A methionine sits on a helix of our target, among alanines, valines and leucines, with acidic side chains out toward the edges of the patch. The target is a YbaB/EbfC family nucleoid-associated protein from an unclassified Microbacterium, and the binder is a nanobody of 120 residues.

Here is the target: MDDATSRAITAMHERIDAQIAQAQRLAEDSARLTAQVESTVVEVSSSDRTVTVRARPSGAVDEVALGPSAAERDPRVLGALITETVARAQRAAAERAVSEMAAILGADSPLVAETRAELERAFPGPRGGEGIRYS

And here is the starting nanobody: EVQLVESGGGLVQPGGSLRLSCTTSTSSALLVVAGWYRQAPGKQRELVASIFGDTNTNYADSMKGRFTISRDNARNTVFLEMNNLTTEDTAVYYCNALIWRVLFGLKNYWGQGTQVTVSS

Predicted starting complex, target first:
């Protein structure tokens, strides 16, 4: 076997090995992102901690917990506080997932910017992470 | 709710070219991973090409050099350019994408498929 043929065979094997490794890394990165997003739960409390909500990036609400001061609240005021705290929890959970995807897609991606704009429209209200805890 | 809409299939002669497109039904969808798969009669569905994020592409060995996957992030569209087609490329081609949506989270979607037929 001459040198040119031997080098061609070696180069072909190296290209194949690199493609297999790249495909495996792509599959692993995709699965890791999916698992990380699906395991995310964000906890948000109202400023007086009367209401604490746990939510997932899907919008699912795992728990609404009421503190002792809830019994002293007007039911309509409490209902509004719950509604606001749920929206904040859902927003915080979704934002964490979007930040994970931004790391992959590039922070300057137009799709990431549009997704963040949709997030602001879907969950309007006070910004901020006060009372936010990640589990 | 989200549908992947495939287009660009059809009948082509050997040596010909086709460009497949796959787009989402809503602009709020963020395609994180997208790919093309194909299934010929009597065969298992196989990966043709995939793209993770903006630039990380993967191709099956038999498509190398003939097929190109790309995306237009402004239009939420993924393309497969197929060149130098042979009768062995005859199959139904499916789009697959991992899509983020506000209030729905991160989920995987399949298109309905588009037929590509290479014949003289």
């Amino acid at each position: 076997m001459d040198d040119a043929t031997s080098r061609a065979i070696t180069a072909m094997h190296e290209r194949i090995d690199a493609q297999i490794a790249q495909a495996q890394r792509l599959a692993e990165d995709s699965a890791r992102l999916t698992a990380q997003v699906e395991s995310t739960v964000v906890e948000v409390s109202s400023s007086d901690r009367t209401v604490t909500v746990r939510a997932r990036p899907s919008g699912a609400v795992d728990e609404v917990a009421l503190g002792p001061s809830a019994a002293e609240r007007d039911p309509r005021v409490l209902g509004a506080l719950i509604t606001e705290t749920v929206a904040r929890a859902q927003r915080a959970a979704a934002e964490r997932a979007v930040s994970e995807m931004a790391a992959i897609l590039g922070a300057d991606s137009p799709l990431v910017a549009e997704t963040r704009a949709e997030l602001e429209r879907a969950f309007p209200g006070p910004r901020g992470g006060e009372g936010i805890r990640y589990s | 709710e989200v549908q992947l809409v495939e287009s660009g299939g059809g009948l082509v002669q050997p040596g010909g070219s086709l460009r497949l497109s796959c787009t989402t039904s809503t602009s709020s969808a963020l395609l994180v991973v997208a790919g093309w798969y194909r299934q010929a009669p009597g065969k298992q569905r196989e990966l043709v090409a995939s793209i993770f994020g903006d630039t990380n592409t993967n191709y099956a060995d038999s498509m190398k050099g003939r097929f190109t996957i790309s995306r237009d992030n402004a239009r939420n569209t993924v393309f497969l350019e197929m060149n130098n087609l042979t009768t062995e490329d005859t199959a139904v081609y499916y789009c697959n994408a991992l899509i983020w949506r506000v209030l729905f989270g991160l989920k995987n979607y399949w298109g309905q498929g588009t037929q590509v037929t290479v014949s003289s």

Numbering runs sequentially along each chain, with no antibody scheme. Every structure and verdict you'll meet is computed, and no affinity has been measured.

That methionine is the target's Met101, and the nanobody meets it with Leu30 and Val32 from CDR1 and Trp100 from CDR3. In CDR2, Phe52 lies against the target's Leu26, Asp29 and Ile104. Each step makes substitutions in the current lead, the best binder so far, and the residues they touch belong to the target.

We begin in CDR3 with Phe104 to Leu and Leu106 to Gly. Phe104 only grazes the target's Ser58, while Leu106 rests on Leu33 and Val37. If I had to sum up the prediction in two words, they'd be much worse. The variant has no reliable placement on the target. Glycine removes a hydrophobic side chain and loosens the loop, a plausible cause, though either substitution could be responsible.

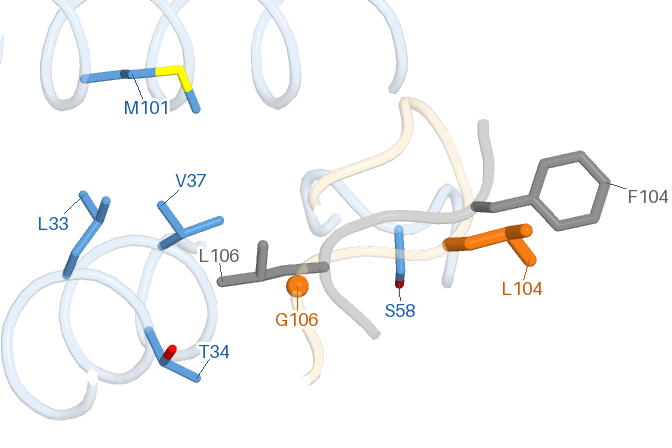
Leu106 to Gly and Phe104 to Leu near the target's Leu33, Val37 and Ser58, with old side chains gray, new ones orange and target residues blue, as in the other close-ups. Each close-up shows one of several predicted models, with close polar atoms joined by dashes; the text goes by what most predictions agree on, which may be fewer bonds.

Next come Asn58 to Ile and Leu106 to Tyr. Asn58 touches the target's Ala23, and Leu106 still covers Leu33 and Val37. This variant probably binds far worse, by the modelling, and no trustworthy arrangement emerges. Tyrosine may be too bulky for the leucine's spot, but I can't separate that from the change at 58.

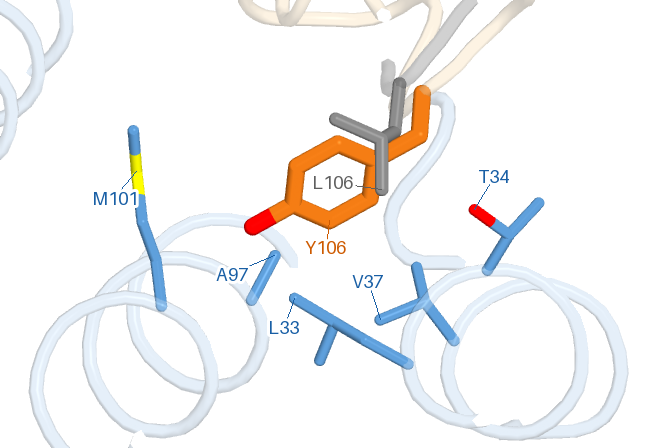
Leu106 to Tyr, with the target's Leu33, Thr34 and Val37.

Now take Ser50 to Tyr and Gly105 to Tyr. The serine brushes the target's Leu26, and the glycine just reaches Pro57 and Ser58. With both tyrosines in place, the binder is predicted to underperform the current lead badly. Its position becomes uncertain. Perhaps one of these rigid rings finds no room, or CDR3 needs glycine's backbone freedom.

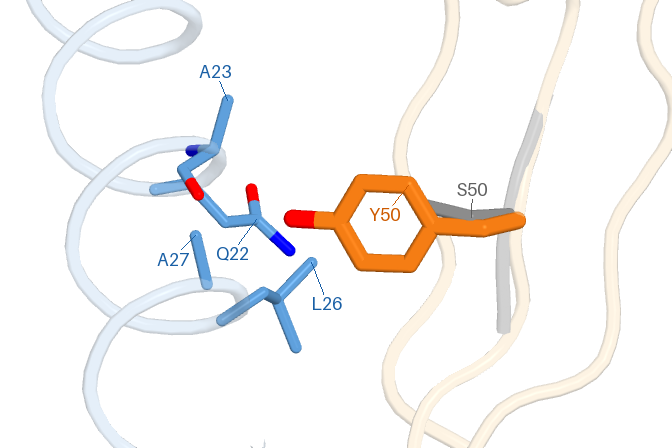
Ser50 to Tyr, laid onto the earlier design's pose, with the target's Ala23, Leu26 and Ala27.

Consider Trp100 to Phe on its own. The tryptophan spreads across the target's Pro57, Ala94, Ala97, Val98, Met101 and Thr115. My guess, going by the prediction, is that this strengthens binding, and the variant becomes the current lead. Phenylalanine keeps Ala97, Val98, Met101 and Thr115 but gives up Pro57 and Ala94, and the binder's Leu30 leaves Thr115. Contacts are only lost, so they don't explain the gain; the smaller ring may simply sit more comfortably.

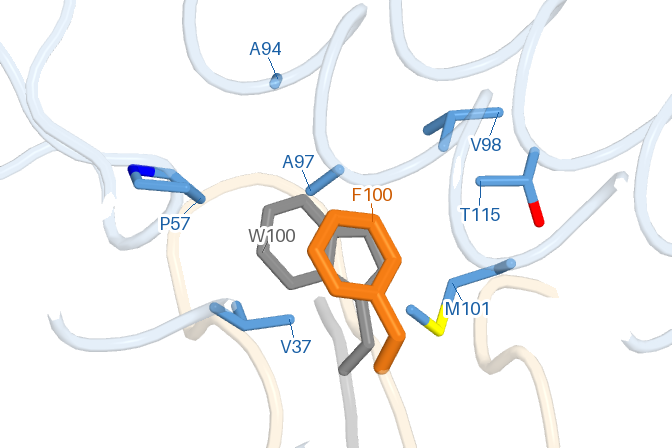
Trp100 to Phe, with the target's Pro57, Ala94, Ala97, Val98, Met101 and Thr115.

Over in CDR2 we have Gly53 to His, where the glycine lies at the fringe of the target's Ile104 and Leu105. Carrying histidine, the binder is expected to bind worse than the current lead. The new ring meets Leu105 and hydrogen-bonds to Ser109, but the whole nanobody shifts. Its residues 27, 29 and 30 move onto the target's Glu114, while its Leu30 leaves Met101 and Leu105 and its Ser28 leaves Glu118. The hydrogen bond apparently doesn't pay for that displacement.

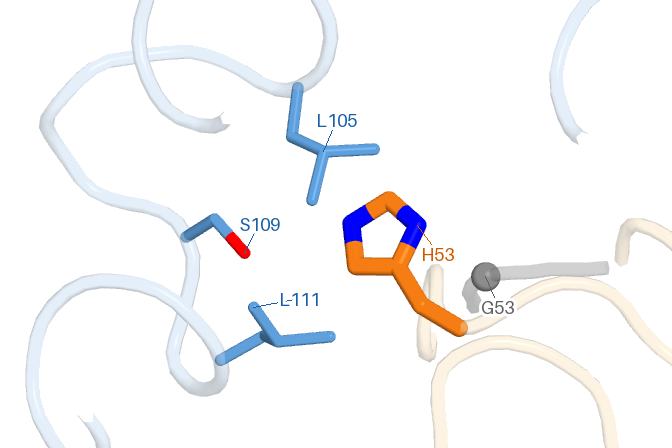
Gly53 to His, with the old binder laid onto the new pose, beside the target's Leu105, Ser109 and Leu111.

The next step pairs Tyr59 to Ser with Phe100 to Pro. Tyr59 makes a backbone hydrogen bond with the target's Gln22, and Phe100 sits on the patch around Met101. We ask about binding, and the computed answer is a large loss against the current lead. The model cannot place this variant with confidence. Proline removes the ring and constrains the backbone, which makes it my suspect, though the serine may contribute.

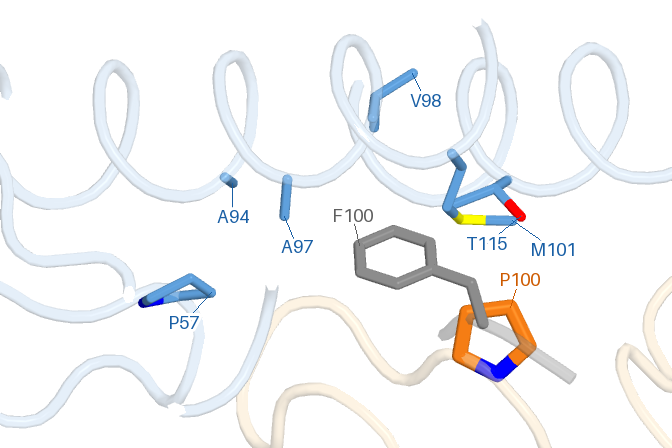
Phe100 to Pro, with the target's Ala97, Val98, Met101 and Thr115.

Here is Leu106 to Asn alone, at the contact with the target's Leu33 and Val37. Summed up briefly, the prediction is far worse. No dependable complex comes out, and this time one substitution is responsible. Asparagine is close to leucine in size but polar, so I infer that this spot needs a hydrophobic side chain of suitable shape.

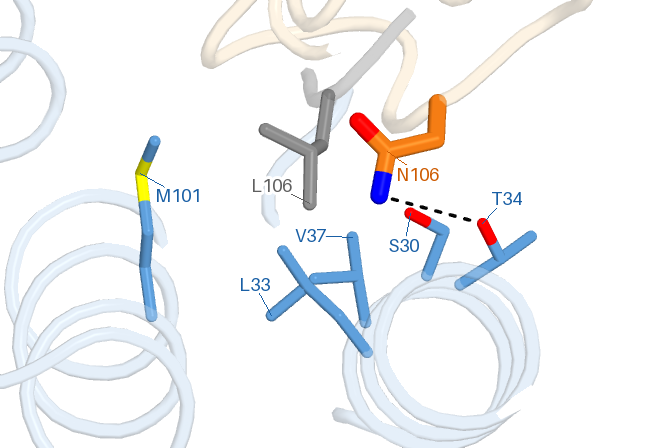
Leu106 to Asn, with the target's Leu33, Thr34 and Val37.

Then we have Phe100 to Ile with Leu106 to Gly, replacing the residues over the target's Met101 and over its Leu33 and Val37. In the model, this variant probably binds much worse. Its placement is again unreliable. Losing the leucine might be enough, so we learn little about isoleucine at 100.

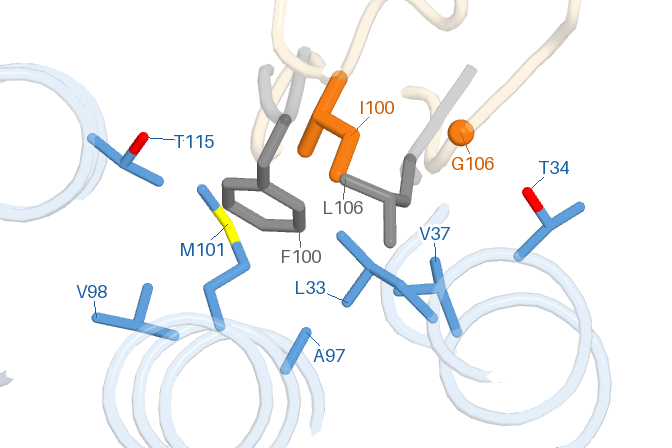
Phe100 to Ile and Leu106 to Gly, with the target's Leu33, Val37, Val98 and Met101.

Let's turn to Val32 to Met and Asp54 to Met. Val32 contacts the target's Met101 and Ile104, while Asp54 skims Ile104 and Leu105. With these in place, the binder is predicted to roughly match the current lead, which we keep. The nanobody shifts: Met32 reaches the target's Leu33, Thr34 and Leu111, and Met54 finds Pro110. CDR1 picks up Glu114 and Pro110 but loses contacts with Met101, Leu105 and Glu118. It looks like an even trade.

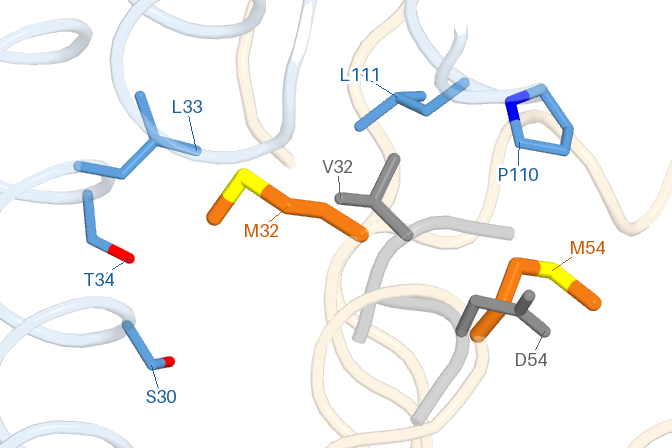
Val32 to Met and Asp54 to Met, with the old binder laid onto the new pose, near the target's Leu33, Thr34, Pro110 and Leu111.

Now for Gly53 to Trp and Tyr59 to Leu. The glycine borders the target's Ile104 and Leu105, and the tyrosine has its backbone hydrogen bond with Gln22. My guess from the computation is that the pair weakens binding greatly. There is no credible docked structure to inspect. Crowding at 53 would fit the histidine result, but position 59 changes too.

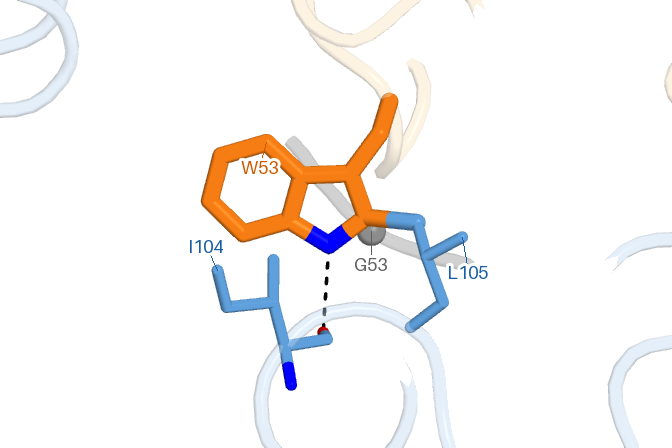
Gly53 to Trp, with the target's Ile104 and Leu105.

Next are Tyr59 to Phe, at that same Gln22 contact, and Leu98 to Phe, where the leucine lies against the target's Ser30. Carrying both, the binder is modelled to bind far worse than the current lead. Phe59 has no consistent partner. Phe98 meets the target's Thr34, as does the binder's Leu106, and the binder's Asn73 reaches Leu111. The larger residue at 98 may push the nanobody out of register, though the missing hydroxyl at 59 could also matter.

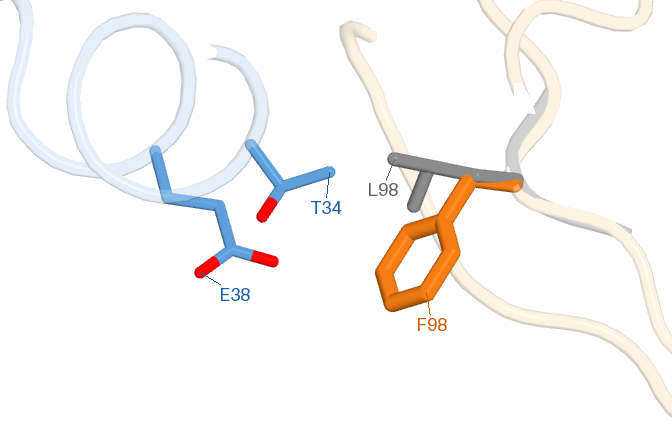
Leu98 to Phe, with the old binder laid onto the new pose, near the target's Thr34 and Glu38.

We move to Leu30 to Ile and Asn56 to Arg. In the current lead, Leu30 touches the target's Met101, Leu105, Leu111 and Val112, and Asn56 has no regular partner. When we examine binding, the predicted result is a gain, and both substitutions carry forward. Arg56 forms a salt bridge with the target's Asp29, and Ile30 settles on Leu111 and Glu114. The binder's Phe52 gains Leu105, and its Asp54 hydrogen-bonds to Ser109 and contacts Pro110, although its Ser28 loses Glu118. The charge pairing is an attractive explanation, but the repacking could matter as much.

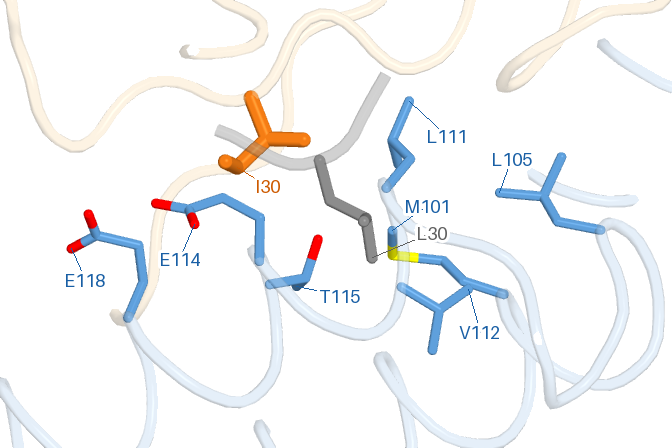
Leu30 to Ile, with the target's Met101, Leu105, Leu111 and Glu114.

Back in CDR3, we try Leu103 to Phe and Leu106 to Val. Leu103 rests on the target's Gln90 and Phe123, and Leu106 on Leu33 and Val37. My short summary of the prediction would be much worse. Phe103 keeps the same partners, but Val106 reaches only Val37. The binder's Phe100 loses Ala97, its Ile30 loses Glu114, and its Arg56 comes near the target's Arg25, a like charge. Valine may be too short, though the added bulk at 103 could share the blame.

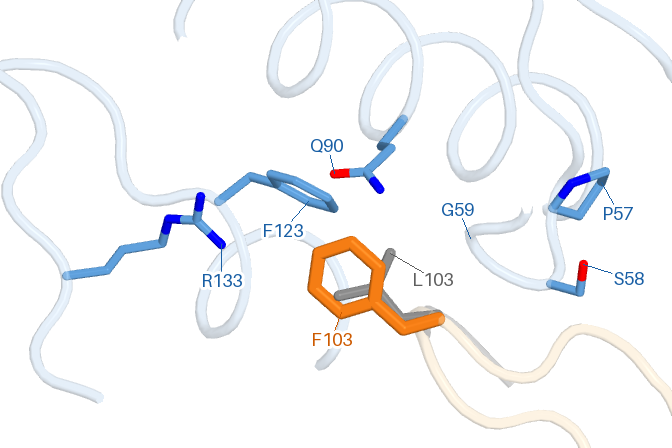
Leu103 to Phe, with the target's Pro57, Gln90 and Phe123.

Now take Val33 to Leu and Ser50 to Arg. The binder's Val33 grazes the target's Ser30, and Ser50 makes no lasting contact in the current lead. The modelling says this variant probably binds better, so it takes over. Arg50 lies against the target's Leu26, while the binder's Leu33 only brushes Leu26 and Ser30. The binder's Phe52 gains the target's Leu33, its Arg56 adds packing against Asp29, and its Ile30 reaches Glu118. Arginine's flexible stem may fill space that a rigid tyrosine could not, but neither is tested alone.

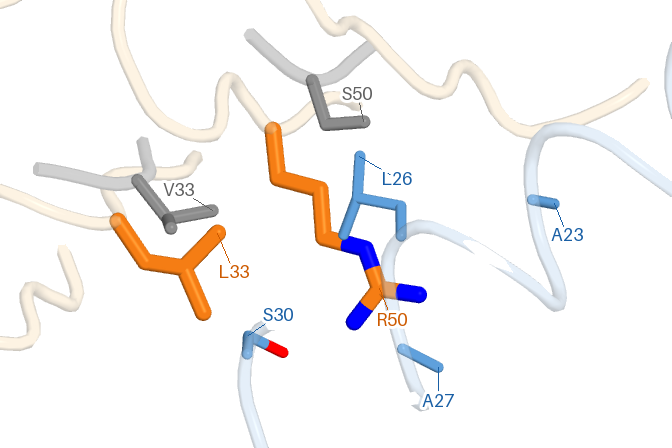
Ser50 to Arg and Val33 to Leu, with the target's Ala23, Leu26, Ala27 and Ser30.

In CDR1 we try Ser28 to Asn, where the serine makes only glancing contact with the target's Glu118. With asparagine in place, the binder is expected to do about as well as the current lead, which stays. The contact remains marginal, so one small polar residue seems as good as the other here.

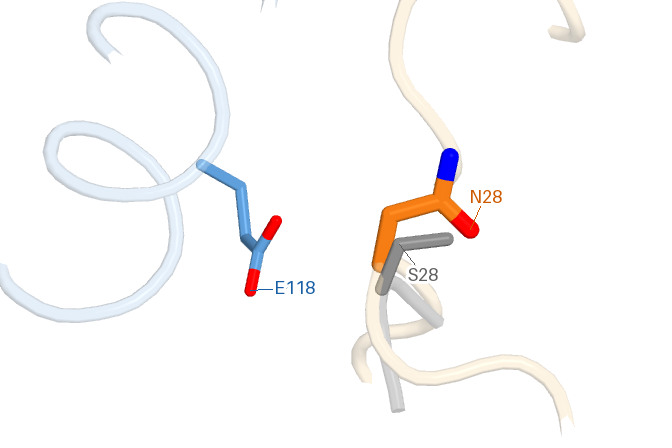
Ser28 to Asn, with the target's Glu118.

The best design overall therefore carries Leu30 to Ile, Val33 to Leu, Ser50 to Arg, Asn56 to Arg and Trp100 to Phe. It is predicted to bind far better than the starting nanobody, with a confidently modelled interface.

Here is its sequence: EVQLVESGGGLVQPGGSLRLSCTTSTSSAILVLAGWYRQAPGKQRELVARIFGDTRTNYADSMKGRFTISRDNARNTVFLEMNNLTTEDTAVYYCNALIFRVLFGLKNYWGQGTQVTVSS

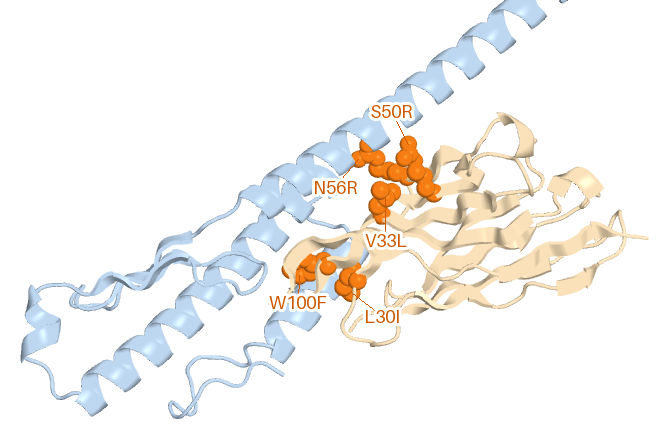
The whole final complex, with the target pale blue, the binder pale orange and side chains that differ from the start as orange spheres.

So what does this target want? The predictions favor a hydrophobic center supplied by CDR3: phenylalanine over tryptophan at 100, against the target's Val98 and Met101, and leucine at 106, against its Leu33 and Val37. The binder's Val102 and Leu103 extend that surface to the target's Phe123, and its Gly105 makes a backbone hydrogen bond with Pro57.

Around that center, the favored design has Ile30 on the target's Leu111, Phe52 spanning Leu26 to Leu105, and Arg50 on Leu26. Polar partners complete it, with Arg56 pairing with the target's Asp29 and Asp54 hydrogen-bonding to Ser109 and the Leu111 backbone. Remember that the gains involving positions 30, 33, 50 and 56 come in pairs.

The predictions argue most directly against a polar residue at 106 and a bulky one at 53. Every variant that replaces Leu106 or Tyr59 fares far worse, though Tyr59 is never changed alone. And they favor keeping the nanobody well seated over collecting new contacts that move it.